# Tuning a nanobody against YoeB, swap by swap

The target is the putative mRNA interferase YoeB from Bacteroidota.

Target sequence: MIFEIDYTFEALEDIEKLKNTGNKVVLKKLFSLIQELKHHPETGTGKPERLKHYQQNTWSRRIDKKNRLVYLIDGTKIVVTILGAYGHYGDK

Starting nanobody, numbered sequentially along its chain: QLQLVESGGGLVQAGGSMRLSCAASGTVVLPLMGWHRQAPGKQRELVAKITGRRIKYDDSVKGRFTISRDNTKNTVYLQMNSLKVEDTAVYYCAAISVGRGIDYYWGQGTQVTVSS

All structures and binding effects here are model predictions, so experiments might show something different.

## 1. Arg54 to Gly

The binder's Arg54, in CDR2, rests against the target's Thr8 and Phe9. In the Gly variant, predicted recognition of YoeB is far poorer than with the starting design, our first reference. No reliable binding pose emerges, probably because glycine removes the side chain's packing and loosens the loop.

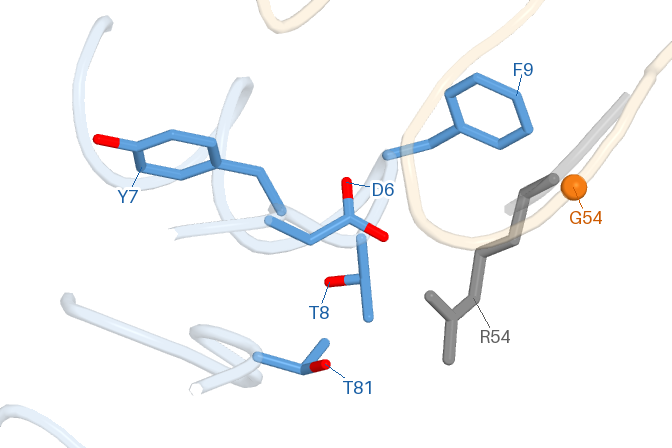
Arg54 to Gly, overlaid on the reference pose near target Thr8 and Phe9, with the old side chain gray, the new residue orange and target residues blue. Only one of the repeated predictions is pictured each time, with dashes for its possible hydrogen bonds; a bond that most other predictions lack is treated as absent in the text.

## 2. Pro31 to Met, Ile102 to Gln

Pro31 in CDR1 touches target Tyr7. Ile102 in CDR3 lies against target Ile15 and Lys19, and its backbone hydrogen bonds to that lysine. This pair is predicted to underperform the reference badly. The model cannot place the binder with confidence. Polar glutamine may suit target Ile15 poorly, but either swap could be responsible.

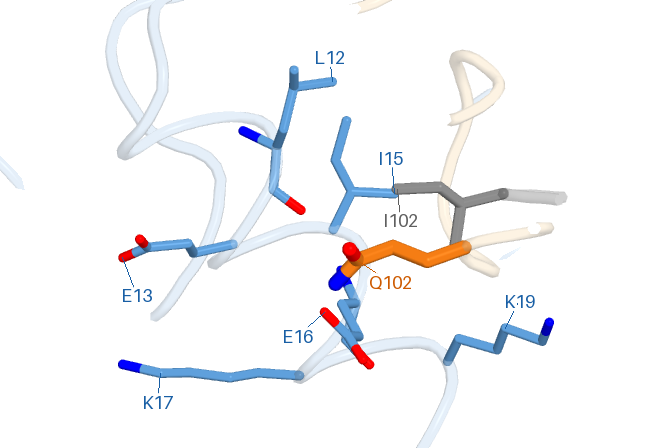
Ile102 to Gln, overlaid on the reference pose beside target Ile15, Glu16 and Lys19.

## 3. Thr51 to Glu, Val98 to Ala, Gly99 to Val

Thr51 contacts target Phe9, Val98 contacts target Tyr7 and Phe31, and Gly99 grazes the latter ring. When these swaps are modeled, the complex is strongly destabilized, with no dependable pose. Glutamate may be repelled by the target's nearby Asp6, while alanine offers the aromatic rings less surface.

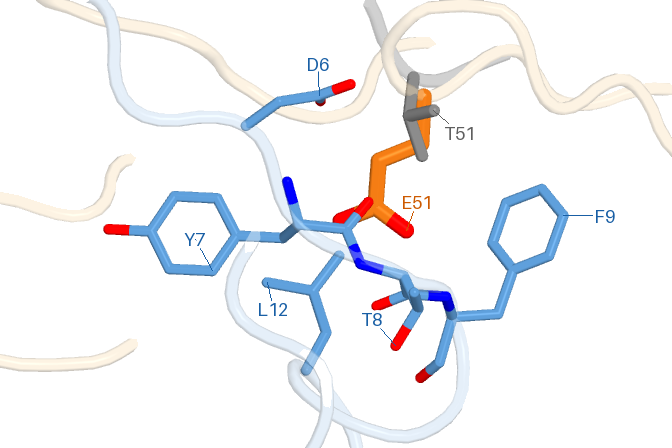
Thr51 to Glu, overlaid on the reference pose near target Asp6 and Phe9.

## 4. Arg53 to Gly

Arg53 leans on target Asp6, with its positive charge close to that of target Lys77. The predicted consequence for complex formation is little difference, so the reference stays. Gly53 hydrogen bonds to target Asp6 through its backbone, suggesting that this position can contribute without a side chain.

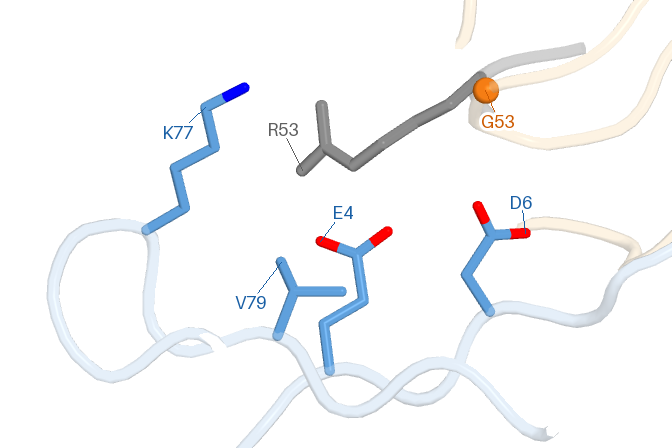
Arg53 to Gly beside target Asp6 and Lys77.

## 5. Val98 to Trp, Gly99 to Ile, Tyr104 to Gly

Val98 and Gly99 sit by target Phe31, while Tyr104 touches and hydrogen bonds to target Glu16. This variant is expected to bind far less avidly than the reference. Its placement is uncertain. Two bulkier residues may crowd CDR3, and glycine cannot replace the tyrosine side chain.

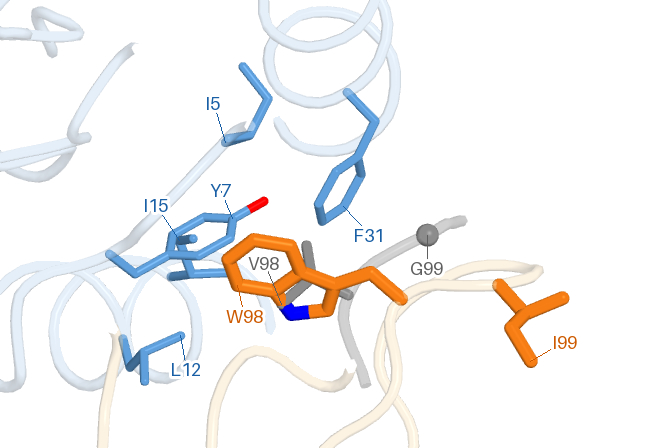
Val98 to Trp and Gly99 to Ile, overlaid on the reference pose near target Tyr7 and Phe31.

## 6. Leu32 to Ile, Thr51 to Leu

Both binder residues touch target Phe9, and Leu32 also reaches target Leu12. The prediction is that these swaps weaken binding severely. No convincing pose remains. Both replacements are hydrophobic, so shape, or threonine's hydroxyl, may matter more here than greasiness alone.

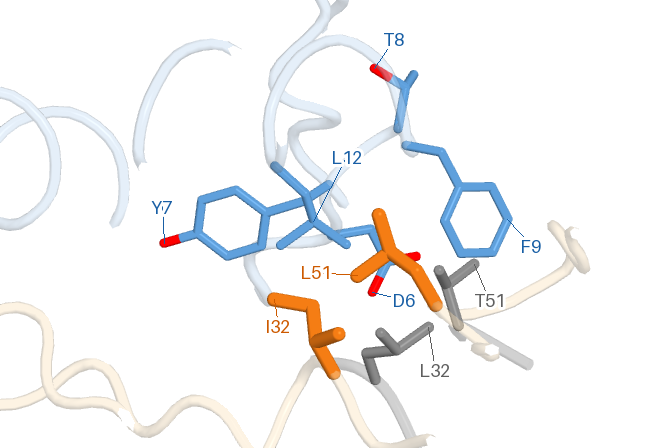
Thr51 to Leu and Leu32 to Ile around target Phe9 and Leu12.

## 7. Pro31 to Leu

This swap changes only the proline that sits against target Tyr7. In the Leu variant, predicted recognition is much poorer. The binder finds no clear pose, possibly because leucine is too bulky for the space beside the target's ring.

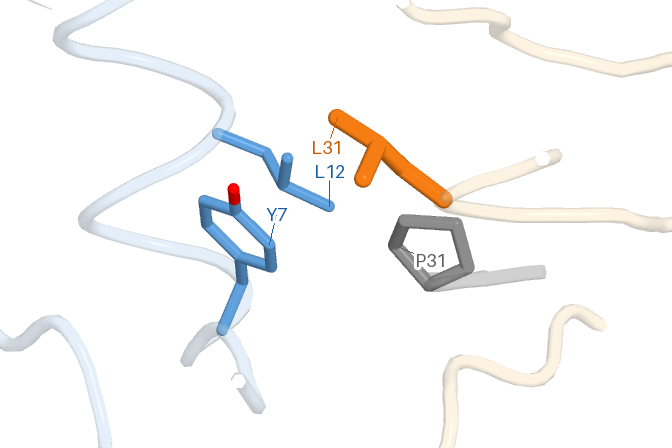
Pro31 to Leu next to target Tyr7 and Leu12.

## 8. Arg54 to Lys

Lysine keeps the positive charge of Arg54, which lies across target Thr8 and Phe9. The variant is predicted to underperform the reference. Lys54 still touches target Phe9 but no longer Thr8. Charge alone seems insufficient, and arginine's broad, flat guanidinium group may fit this surface better.

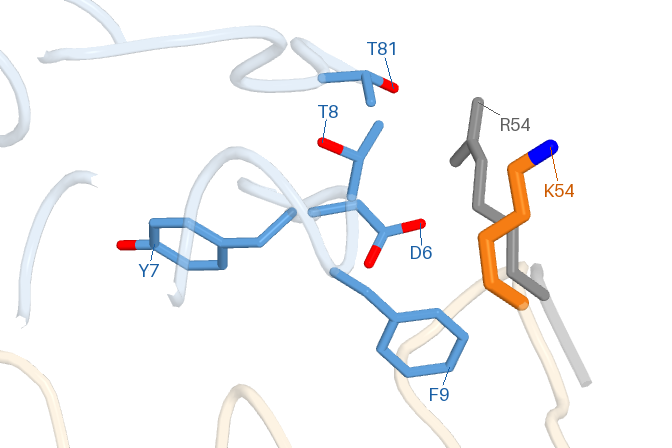
Arg54 to Lys beside target Thr8 and Phe9.

## 9. Gly52 to Tyr, Arg53 to Lys, Ile55 to Val

The Gly52 backbone hydrogen bonds to target Asp6, which Arg53 also touches, and Ile55 skims target Phe9. When the trio is modeled, the complex is greatly destabilized and has no trustworthy pose. A large ring replacing glycine could disturb the CDR2 turn, though that swap is not isolated.

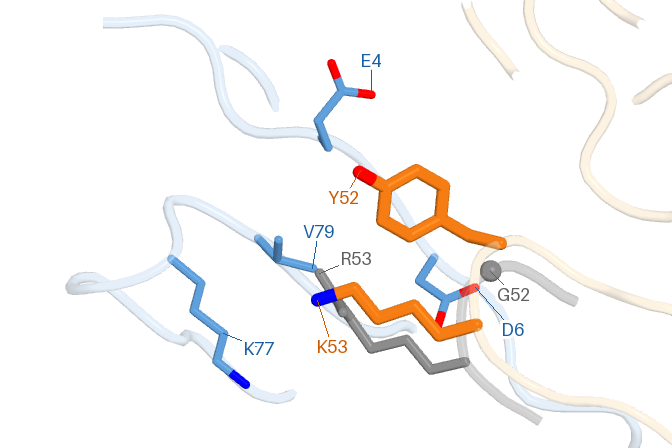
Arg53 to Lys and Gly52 to Tyr near target Glu4, Asp6 and Lys77.

## 10. Leu32 to Ile, Arg53 to Ile

Leu32 contacts target Phe9 and Leu12, and Arg53 contacts target Asp6. The computed consequence is a large loss in complex formation, with the pose unresolved. Both variants containing Ile32 fare badly, which casts suspicion on its branching near the backbone, but each carries another swap.

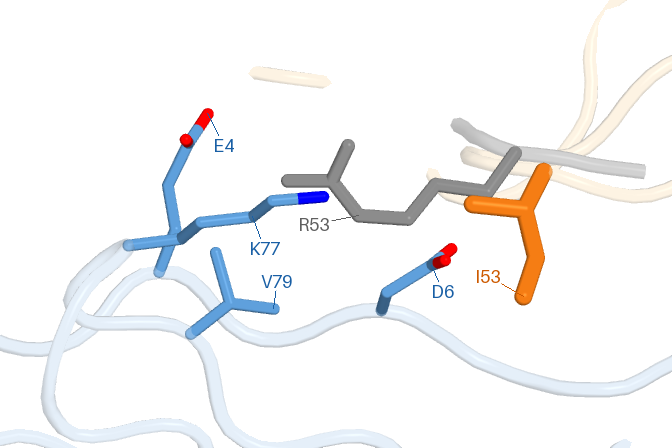
Arg53 to Ile among target Glu4, Asp6, Lys77 and Val79.

## 11. Arg100 to Pro

Arg100 in CDR3 only brushes target Leu27 and Phe31. The binder with proline is expected to bind more avidly, and it becomes the reference.

Pro100 settles against target Phe31, while the binder's Val98 trades that ring for target Ile15. Proline's compact, nonpolar ring probably suits this hydrophobic helix face better than a long charged chain, and it may also steady the loop.

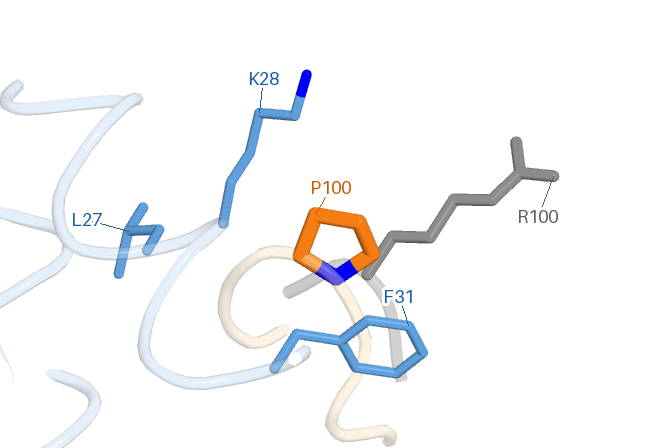
Arg100 to Pro beside target Leu27, Lys28 and Phe31.

## 12. Pro31 to Asn, Gly52 to Asn

Pro31 meets target Tyr7, and Gly52 makes its backbone bond to target Asp6. The model suggests that two asparagines leave binding about unchanged, and they are not kept.

Asn31 preserves the contact with target Tyr7, while Asn52 just grazes target Glu4. Binder positions 52 and 53 both lose backbone bonds to target Asp6, and the contacts do not explain why this costs so little.

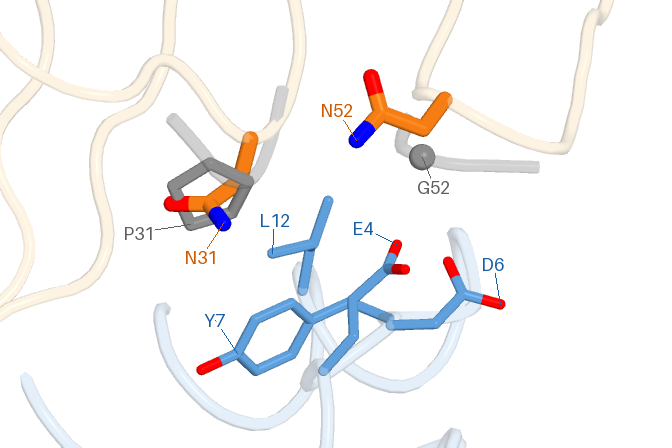
Pro31 to Asn and Gly52 to Asn near target Glu4, Asp6 and Tyr7.

## 13. Val29 to Ile, Ile102 to Phe

Val29 has no lasting target contact, whereas Ile102 rests on target Ile15 and Lys19. In this variant, predicted recognition is better, and both swaps enter the reference.

Ile29 stays out of steady contact. Phe102 keeps the backbone bond to target Lys19 and nestles among target Ile15, Leu30, Phe31 and Ile34. Covering this hydrophobic patch apparently outweighs the losses: Val98 leaves target Tyr7 and Ile15, and Tyr104 gives up its hydrogen bond to target Glu16.

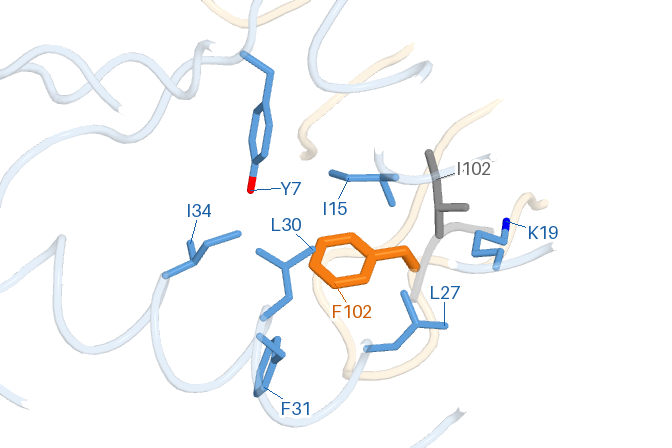
Ile102 to Phe among target Ile15, Leu30, Phe31 and Ile34.

## 14. Phe102 to Ile

This swap takes the ring out of that patch while retaining Ile29. It is predicted to underperform the reference, so Phe102 stays. The earlier Val98 and Tyr104 contacts return, but Ile102 does not reach target Leu30, Phe31 or Ile34. This isolates the benefit of phenylalanine, which likely comes from its longer hydrophobic reach.

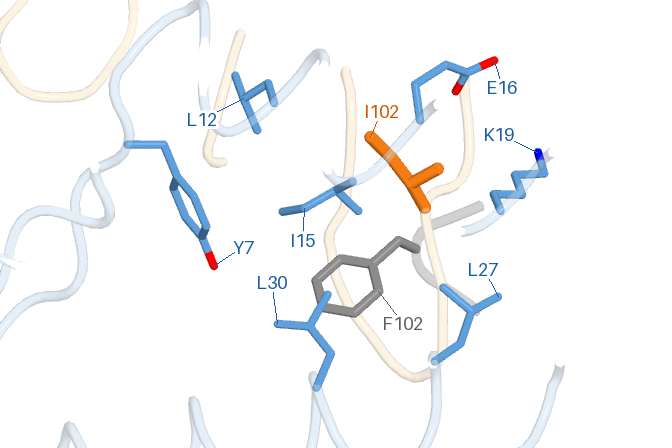
Phe102 to Ile near target Ile15, Glu16, Lys19 and Leu30.

## 15. Pro31 to Asp, Thr51 to Ala, Arg54 to Tyr

Pro31 touches target Tyr7. In the current reference, Thr51 hydrogen bonds to the target's Asp6 and Tyr7 backbone, Arg54 forms a salt bridge with that aspartate, and both touch target Phe9. When the swaps are modeled, the complex is destabilized.

The binder shifts. Asp31 pairs with target Lys38, Ala51 and Tyr54 move onto target Glu4, and Lys49 leaves target Phe9 for a salt bridge with Asp6. These gains seem not to repay the disrupted contacts, including Leu32's hold on target Leu12.

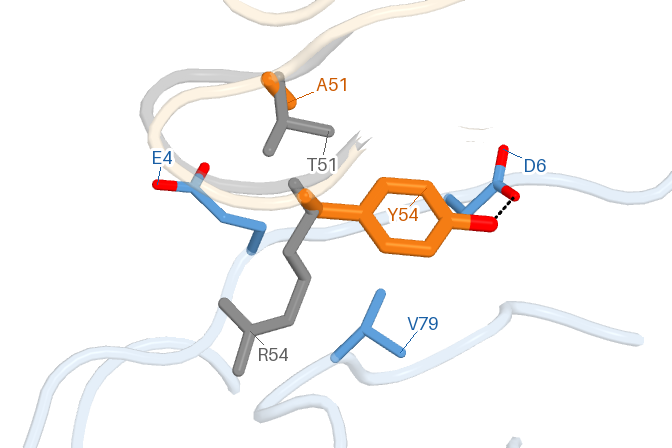
Arg54 to Tyr and Thr51 to Ala near target Glu4, Asp6 and Val79, with the old binder overlaid on the new pose.

## 16. Leu32 to Trp, Arg54 to Trp, Pro100 to Met

Leu32 touches target Phe9 and Leu12, Arg54 pairs with target Asp6, and Pro100 lies against target Lys28 and Phe31. The predicted consequence is a large loss in complex formation.

Both tryptophans still contact the target, but position 54 loses its salt bridge and Met100 makes no steady contact. The binder's Arg53 also loses its salt bridge to target Glu4. A new charge pair between binder Asp103 and target Lys19 apparently cannot compensate.

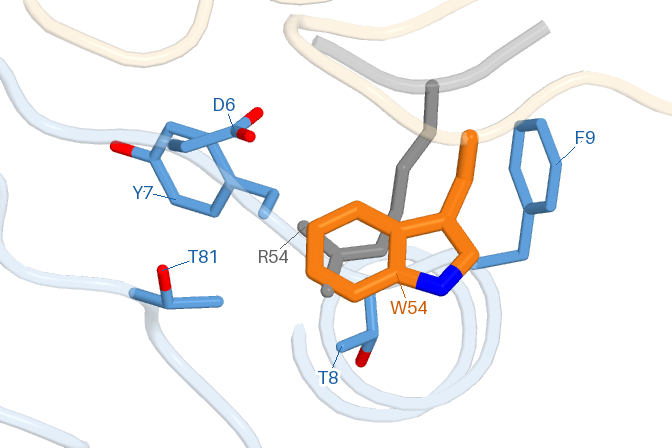
Arg54 to Trp beside target Asp6, Thr8, Phe9 and Thr81.

## 17. Lys49 to Tyr, Tyr104 to Glu

Lys49 lies against target Phe9, and Tyr104 now only skims target Glu16 and Lys19. This variant is expected to bind much less avidly than the reference.

Tyr49 still touches target Phe9, while Thr51 loses its bond to the target's Tyr7 backbone. Such modest changes hardly explain the drop, although repulsion between Glu104 and target Glu16 could contribute.

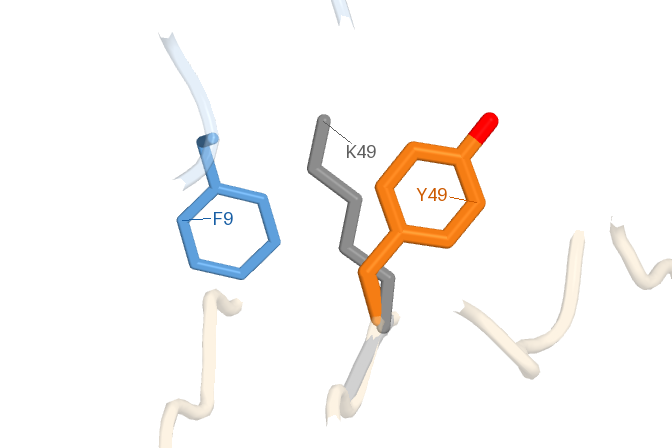
Lys49 to Tyr next to target Phe9.

## 18. Pro31 to Ala, Ile55 to Thr, Ile96 to Leu

Pro31 contacts target Tyr7, while Ile55 and Ile96 lightly brush target Phe9 and Leu12, respectively. The prediction is that these swaps strengthen binding, and all three join the reference.

Ala31 keeps the contact with target Tyr7, and Thr55 and Leu96 remain peripheral. Phe102 now also reaches target Leu27, although Thr51 loses its bond to the target backbone. The binder may sit more snugly against the helices, but no single swap can take the credit.

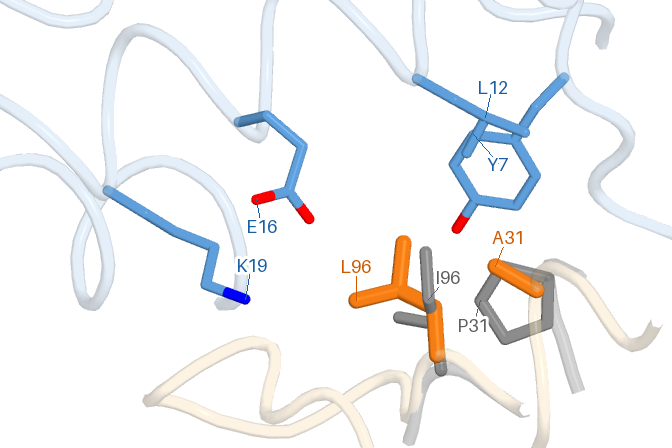
Pro31 to Ala and Ile96 to Leu near target Tyr7, Leu12 and Lys19.

## 19. Arg53 to Gly, Tyr57 to Ile

Arg53 now forms a salt bridge with target Glu4 and touches target Asp6 and Val79, while Tyr57 has no stable target contact. In this variant, predicted recognition is essentially intact, and the reference stays. Gly53 retains the backbone bond to target Asp6, again suggesting that the arginine side chain is dispensable.

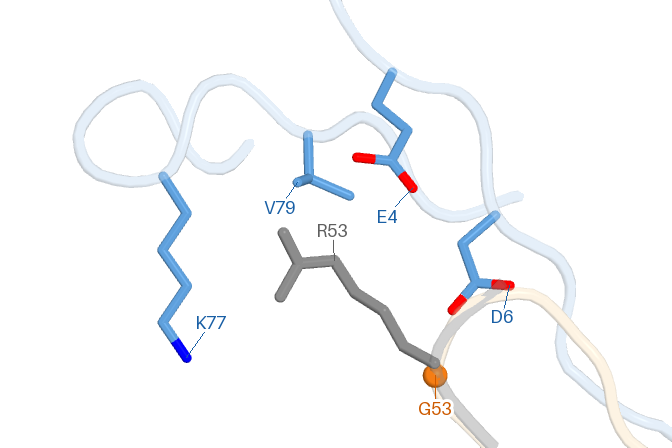
Arg53 to Gly beside target Glu4, Asp6 and Val79.

## What YoeB wants from a binder

The best design is variant 18, which is predicted to bind far better than the start and has a confidently modeled interface. It carries Val29 to Ile, Pro31 to Ala, Ile55 to Thr, Ile96 to Leu, Arg100 to Pro and Ile102 to Phe.

Final sequence: QLQLVESGGGLVQAGGSMRLSCAASGTVILALMGWHRQAPGKQRELVAKITGRRTKYDDSVKGRFTISRDNTKNTVYLQMNSLKVEDTAVYYCAALSVGPGFDYYWGQGTQVTVSS

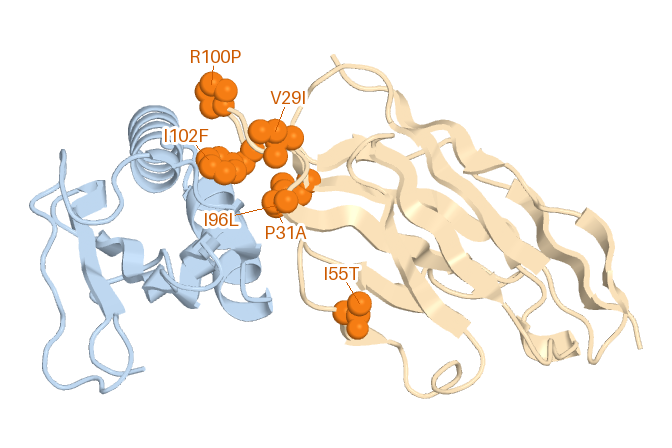
The final complex, with the target pale blue, the binder pale orange and side chains that differ from the start as orange spheres.

The predictions favor a CDR3 that presents hydrophobic rings to the target's helices. Pro100 rests on target Phe31, and Phe102 covers target Ile15, Leu27, Leu30, Phe31 and Ile34. These are the two gains supported by single swaps.

In CDR2, they favor polar side chains that also offer packing surface. Thr51 and Arg54 engage target Asp6 and join Lys49 and Lys56 around target Phe9. Even lysine falls short of arginine at binder position 54, whereas position 53 seems to need only its backbone. In CDR1, they favor a compact residue at 31 against target Tyr7, with Leu32 retained against target Leu12.

The predictions argue against replacing the binder's Arg54, putting leucine at 31 or shrinking Phe102 to isoleucine. Swaps at binder positions 32, 49, 51 and 98 also deserve caution, though that evidence comes only from combinations.